Student: The target is the Death on curing protein from Streptosporangiales, and the site is a surface of helices, strands and loops.

Target sequence: MTTILDIPPSDLAAALRRWARGTYTIEAATELLIRHRYWPARAEFRRLAIEYVTDTYDGEPLAVIGWQAAHTALNRGRLAYSSSEAAVLRLAVSLAESIPVNLGEAISELDTANLGRVCAAIRHAGGDRSAWPQSEGSTSRLADTEGR

Starting minibinder, 71 residues: MKLTLYDLLALLRLIFGNDKFYKRVASRVIRAYRRGEDAEEIYEEIKELVKKGMESGSEEEVYELIMEEFR

Folding the sequences together gives this model.
């Protein structure tokens, strides 16, 4: 049987979205982590916080984040992260479950790109699934070489 | 042969019409099951908590009891 650690990033993202579908706040928290990219890629996070379920009703795999477990793992120092990465996770946990976050402290750790992702997540949590930018807020790297 | 994860999730769907409540509880039940808790024990715990919450007549009370039990 394939382990959670062996699942390609795109397959994991699809499974995460499949589980989250139907509740805006859980969708938004899940999408935030997917677009941020850091947490679903971490072996420790997958093992500690994600359950992968293959024997589903329609045969499509589901991936289920244990938001409380993620919160606990973060607070106990079981995960490696920067302050920005921790802030993104704390915000996602708060969107998905009734777990408080100090908004000012979390936001102060975000760069412009991550702030954009968090703003999109908030709009999505409020009911706007189209809040996410098409390019995920990144500019083309090729454009950066244009003359500078 | 006995209870499976699917049976537990079907039970939760019968208890919770609110999708947010369902998903939050289901994620914790899935975690407990995947980490070795016995499905029959999980079922009995949920059944006890439903009985207790239904004394108040509230889906929300049942939800809060289960969320407290399954951290």
């Amino acid at each position: 049987m394939t382990t959670i650690l062996d699942i390609p990033p795109s397959d994991l993202a699809a499974a995460l979205r499949r589980w989250a579908r139907g509740t805006y706040t859980i969708e938004a928290a899940t999408e935030l982590l997917i677009r941020h990219r850091y947490w679903p890629a971490r072996a420790e996070f997958r093992r500690l916080a994600i359950e992968y379920v293959t024997d589903t009703y329609d045969g499509e795999p589901l991936a289920v984040i244990g938001w409380q477990a993620a919160h606990t793992a973060l607070n106990r120092g079981r995960l490696a992260y920067s302050s920005s990465e921790a802030a993104v996770l704390r915000l996602a946990v708060s969107l998905a479950e009734s777990i408080p976050v100090n908004l000012g402290e979390a936001i102060s750790e975000l760069d412009t790109a991550n702030l954009g992702r968090v703003c999109a997540a908030i709009r999505h949590a409020g009911g706007d699934r189209s809040a996410w930018p098409q390019s995920e807020g990144s500019t083309s790297r090729l454009a950066d070489t244009e003359g500078r | 042969m006995k209870l499976t994860l699917y049976d537990l999730l079907a039970l939760l769907r019968l208890i919770f019409g609110n999708d947010k409540f369902y998903k939050r509880v289901a994620s914790r039940v899935i975690r407990a099951y995947r980490r070795g808790e016995d499905a029959e024990e999980i079922y009995e715990e949920i059944k006890e908590l439903v009985k207790k919450g239904m004394e108040s007549g509230s889906e929300e009370e049942v939800y809060e009891l289960i969320m407290e039990e399954f951290r």

How do they meet?

Tutor: All structures and binding outcomes here are computed, not measured. The binder's helix 1 lies against target V53 and Y57, while helix 2 spans target T23, W19, E97 and E51. Each design is made from the best so far, the parent.

Student: Binder Y6 in helix 1 touches target Y57. In helix 2, K20 touches target T23, and K23 meets target W19, A20, I26 and the R21 backbone. How does Y6F/K20I/K23E rate?

Tutor: Very harmful, by prediction. The binder sits differently, with F6 against target A49 to E51 and around V64. Binder I20 has no steady partner, and E23 only grazes target T54. The charge reversal may unseat helix 2, but no substitution is isolated.

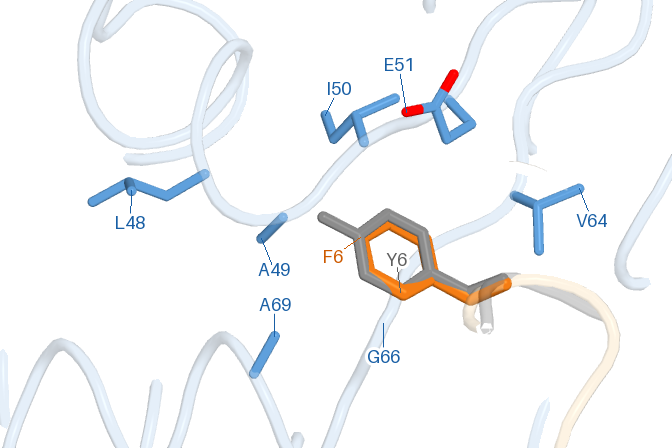
Y6F near target I50, E51 and V64, with the old binder laid onto the new pose, the old side chain gray, the new one orange and target residues blue. Each close-up shows one of several predicted models, with close polar atoms joined by dashes; the text goes by what most predictions agree on, which may be fewer bonds.

Student: Does binding get worse or better with Y6P, which replaces that ring against target Y57?

Tutor: Neither, the prediction says, so the parent stays. P6 touches target D55 and Y57 and forms a backbone hydrogen bond to Y57, perhaps just making up for the lost tyrosine.

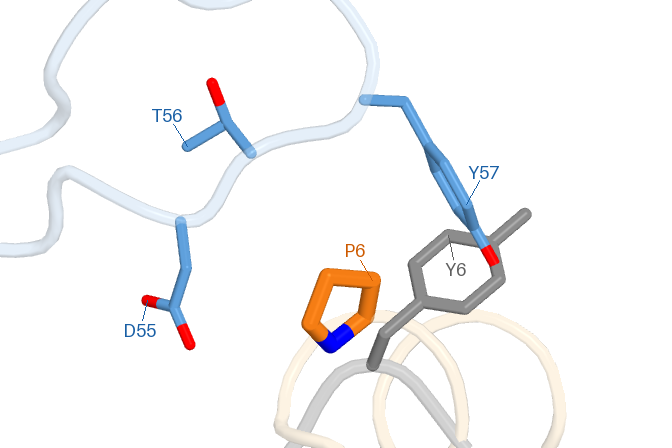
Y6P beside target D55, T56 and Y57.

Student: Binder S27 in helix 2 brushes target W19, V64, I65 and E97. True or false: S27T and the parent bind about equally?

Tutor: True, as modelled, and it is not kept. T27 rests on target V64, and binder R34 gains a salt bridge to target E51. One extra methyl apparently adds little.

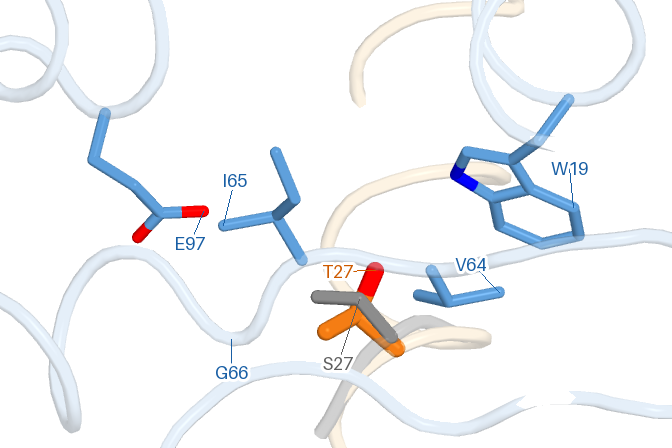
S27T among target W19, V64, I65 and E97.

Student: Binder Y6 touches target Y57. In helix 2, D19 hydrogen-bonds to target T23, and R35 bonds to the target's R47 backbone and pairs with E51. Rate Y6L/D19Y/R35L.

Tutor: Predicted binding falls sharply. L6 lies along target D55 to Y57 and Y19 meets target G22, but L35 has no lasting contact. Leucine cannot replace arginine's polar bonds, which may be part of the cost.

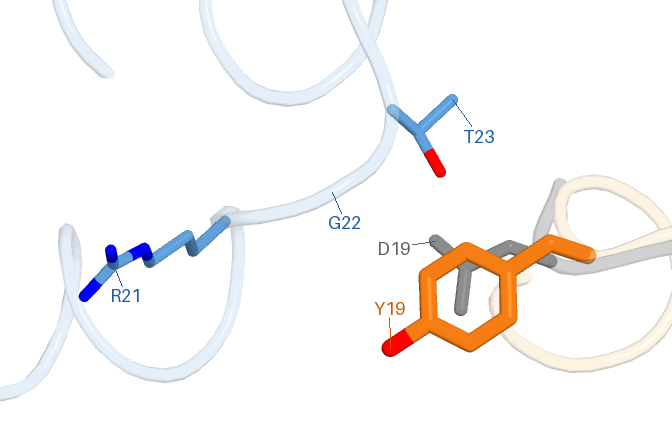
D19Y beside target R21, G22 and T23.

Student: Binder A10 in helix 1 has no steady contact, A26 in helix 2 touches target W19, and the terminal R71 grazes target Q68. Is A10D/A26G/R71Q worse or better?

Tutor: Better, by prediction, and it becomes the parent. D10 has no steady partner either, and G26 and Q71 touch the target only lightly. Binder S27, however, now hydrogen-bonds to target W19 and rests on V64. Removing the methyl at 26 might let the helix settle there, though credit cannot be divided among the three.

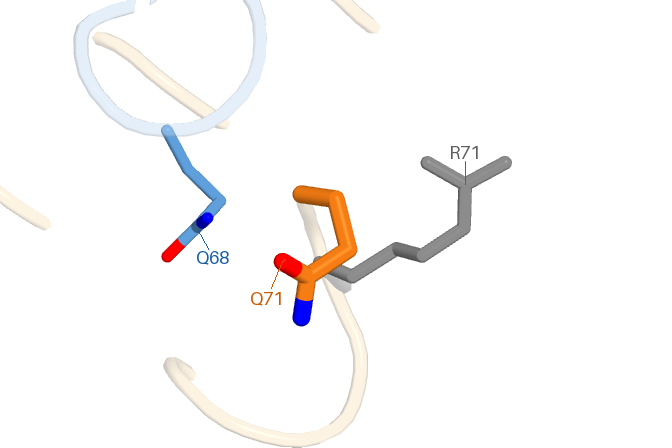
R71Q near target Q68.

Student: Binder L5 in helix 1 touches target V53. In helix 2, R28 pairs with target E97, and R35 holds target E51 and the R47 and L48 backbone. True or false: L5Y/R28H/R35W binds about like the parent?

Tutor: False; it is predicted to bind far worse. The binder cannot be placed reliably, so its contacts are unknown. Trading two salt-bridging arginines for rings is a plausible cause, as is the added bulk at 5.

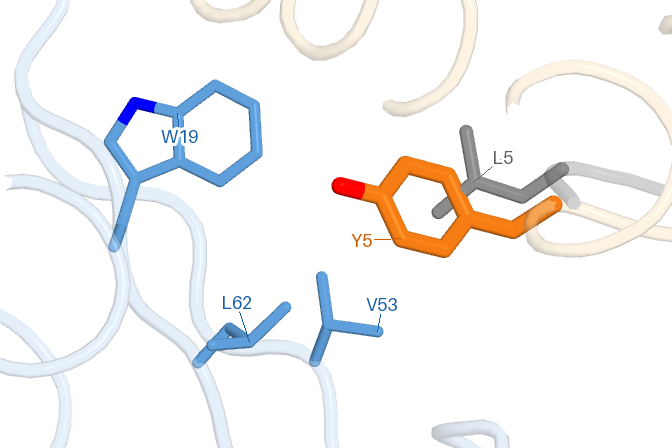
L5Y near target W19, V53 and L62, with the variant laid onto the parent's pose.

Student: How does R35Q rate, changing only that arginine at target E51?

Tutor: Harmful, as computed. Q35 only skims target E51. Glutamine is polar but shorter and uncharged, so this spot probably needs arginine's reach and charge.

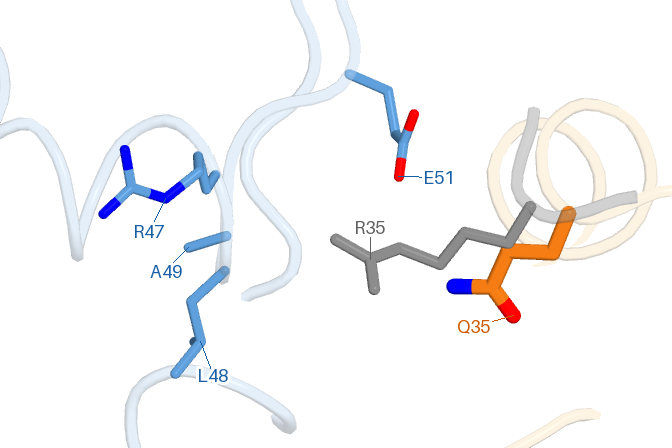
R35Q beside target R47, L48 and E51.

Student: Its neighbour, binder R34, lies against target E51 and V53. Does binding get worse or better with R34A?

Tutor: Better, in the prediction, and R34A is carried forward. A34 still touches target E51, while binder K23, I30 and R31 gain contacts with target T23, V53 and G66, respectively. A small side chain may let helix 2 fit more closely.

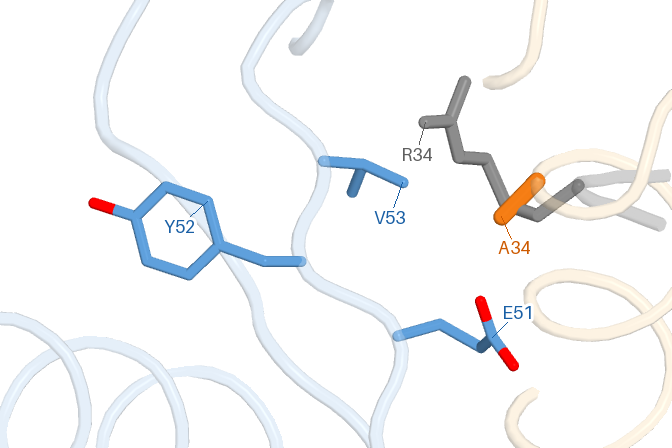
R34A beside target E51, Y52 and V53.

Student: Binder Y6 touches target Y57, K23 bonds to the target's W19 and R21 backbone, and I30 in helix 2 sits on target W19, V53 and V64. Is it true that Y6M/K23N/I30F matches the parent?

Tutor: No, modelled binding is far worse. M6 touches target T56 and Y57, and F30 reaches further, to target L62 and A63. But N23 keeps only target I26, and binder S27 leaves target V64. Asparagine may be too short for lysine's bonds, or the ring may wedge the helix away.

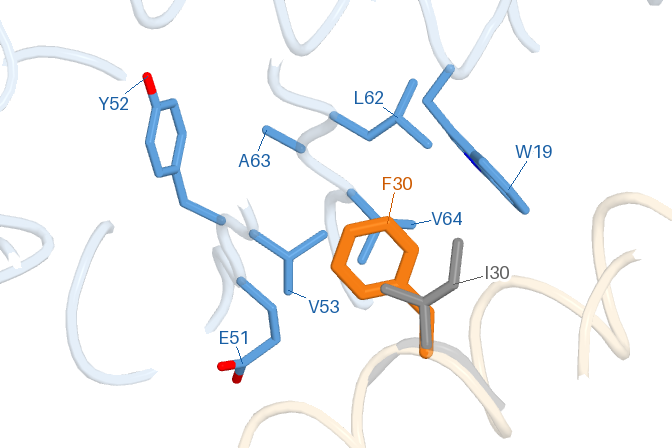
I30F among target W19, V53, L62 and V64.

Student: The binder's terminal Q71 grazes target Q68. Rate Q71H.

Tutor: Neutral, by prediction, so Q71 stays. H71 makes no steady contact, suggesting that this end contributes little.

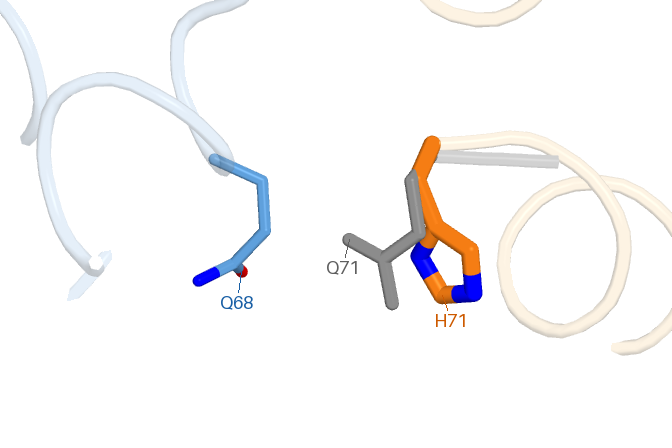
Q71H near target Q68.

Student: Binder S27 now hydrogen-bonds to target W19 and touches V64. Is S27T worse or better here?

Tutor: Neither, as computed, and serine stays. T27 keeps both contacts, presumably because it too is small and carries a hydroxyl.

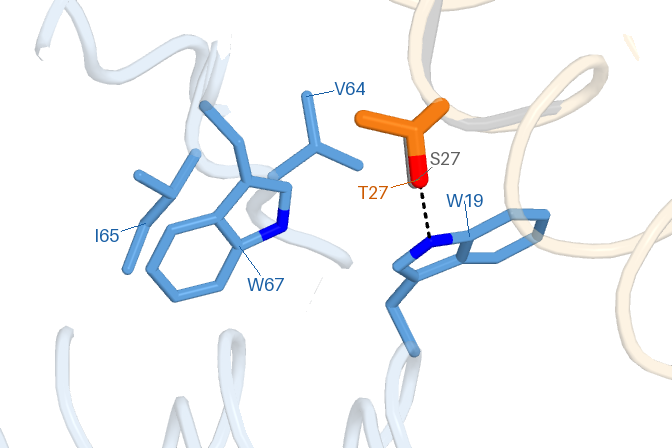
S27T beside target W19 and V64.

Student: Binder Y6 still rests on target Y57. True or false: Y6P binds about as well as this parent?

Tutor: False; it is predicted to bind better and becomes the parent. P6 touches target T56 and Y57, with a backbone hydrogen bond to Y57. Binder D10 now also touches and hydrogen-bonds to that tyrosine. Y6P is neutral in the starting design, which has A10, so the gain may depend on D10, although the parents differ elsewhere too.

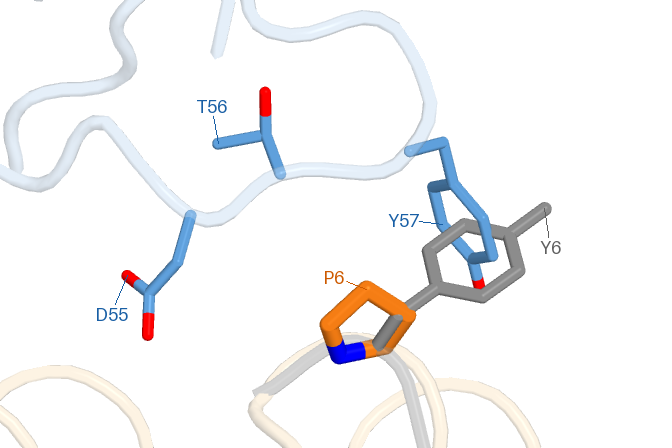
Y6P beside target D55, T56 and Y57.

Student: Binder E60 in helix 4 has no stable target contact. How does E60Q rate?

Tutor: Neutral in the prediction, and it is not kept. Q60 is also away from the target, where losing a charge probably matters little.

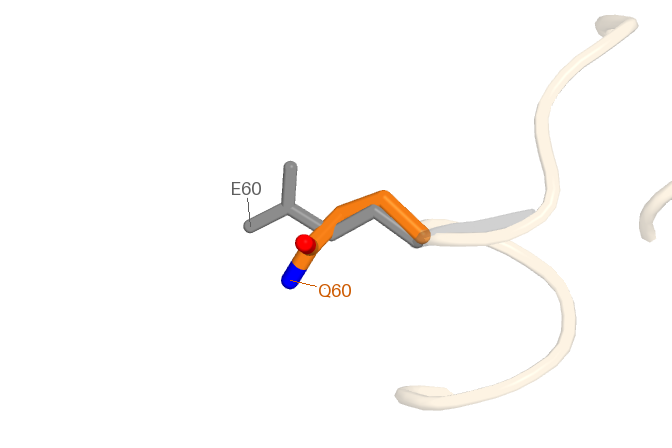
E60Q, with no target residue close enough to draw.

Student: Binder L5 touches target V53, Y22 in helix 2 touches target W19, and R35 holds target E51 and nearby backbone. Is L5Y/Y22M/R35Y worse or better?

Tutor: Far worse, by prediction, with no dependable placement to inspect. Losing R35 is a likely contributor, given R35Q. L5Y appears only alongside substitutions at 35, so its own effect is unknown.

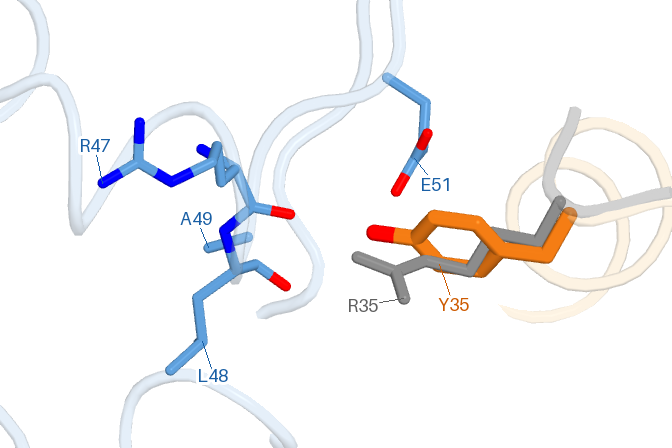
R35Y near target R47, L48 and E51, with the variant laid onto the parent's pose.

Student: Binder P6 meets target T56 and Y57, K20 touches target T23, and R28 pairs with target E97. True or false: P6L/K20N/R28Y leaves binding about the same?

Tutor: False; expected binding is much weaker. L6 lacks the backbone hydrogen bond, and N20 scarcely reaches the target. Y28 hydrogen-bonds to target E97 and the W67 and Q68 backbone, but forms no salt bridge. These new bonds apparently cannot cover the combined losses.

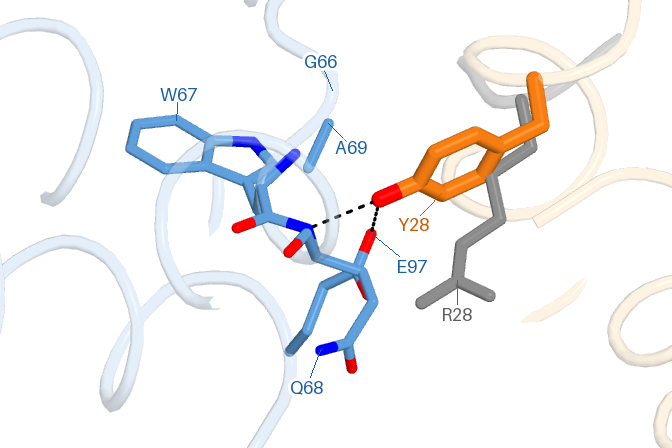
R28Y among target G66, W67, Q68 and E97.

Student: Binder R31 in helix 2 forms a salt bridge with target E51, bonds to the L48 backbone and touches G66. Rate R31Q.

Tutor: Harmful, as modelled. Q31 merely rests against target E51. As at 35, this acidic spot seems to need a long, positive side chain.

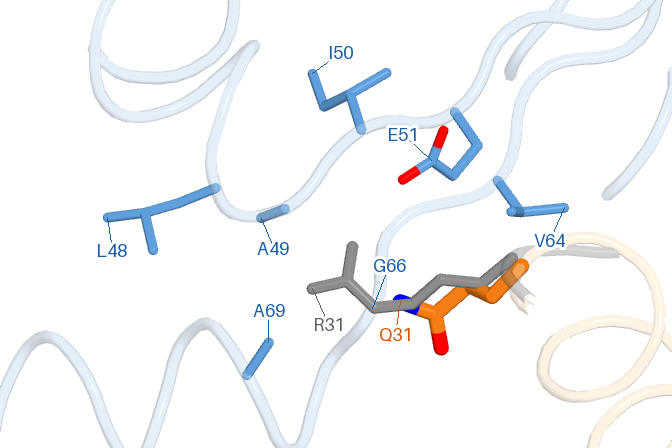
R31Q among target L48, E51 and G66.

Student: Binder M67 in helix 4 brushes target E97. Does M67R make binding worse or better?

Tutor: Worse, the prediction says. R67 hydrogen-bonds to target Q68, and binder Y63 to target E97, but binder P6 and S27 lose their bonds to target Y57 and W19. New contacts at the edge may shift the binder off more useful ones.

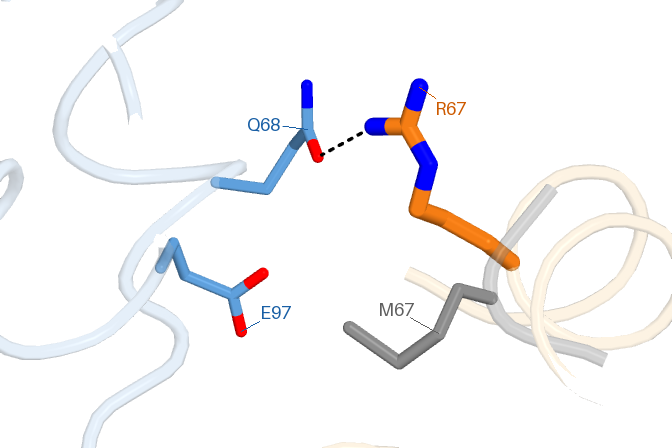
M67R near target Q68 and E97.

Student: With P6 in the parent, binder S27 still meets target W19 and V64. True or false: S27T binds about equally?

Tutor: True, by prediction, so the parent stays. T27 preserves both contacts, and binder R31 gains a bond to the target's A49 backbone without evident benefit. Either small hydroxyl side chain seems to serve.

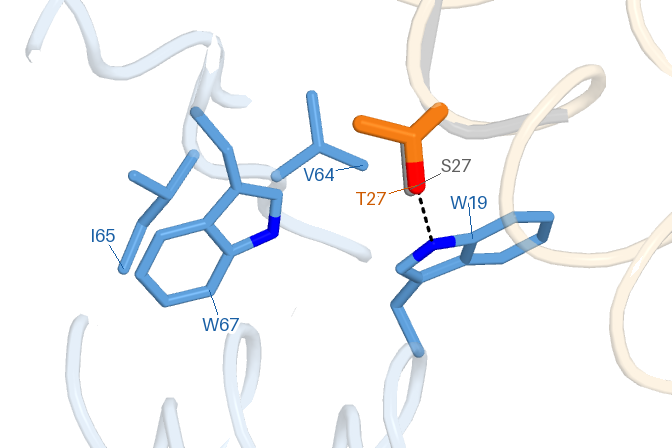
S27T beside target W19, V64, I65 and W67.

Student: Which design is best overall?

Tutor: The one carrying Y6P/A10D/A26G/R34A/R71Q. It is predicted to bind far better than the start, with a confidently modelled interface.

Its sequence: MKLTLPDLLDLLRLIFGNDKFYKRVGSRVIRAYARGEDAEEIYEEIKELVKKGMESGSEEEVYELIMEEFQ

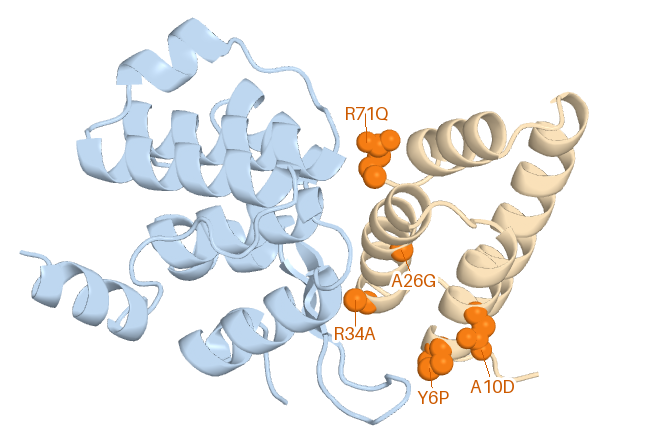
The whole final complex, with the target pale blue, the binder pale orange and side chains that differ from the start as orange spheres.

Student: What does this target want from a binder?

Tutor: The predictions favor arginines at binder 31 and 35, reaching target E51 and the backbone around L48, with a small alanine at 34. Around target W19, V53 and V64, they favor serine or threonine at binder 27, and the best design surrounds it with the nonpolar surfaces of L5, L9, Y22 and I30, plus the tiny G26. At target Y57, they favor binder P6, probably together with D10.

Binder K23, bonded to target backbone, and R28, paired with target E97, look worth keeping, though that evidence comes only from combined substitutions. The predictions argue against shortening and neutralizing the arginines at target E51, placing arginine at binder 67, or replacing several polar anchors at once, even where new contacts appear.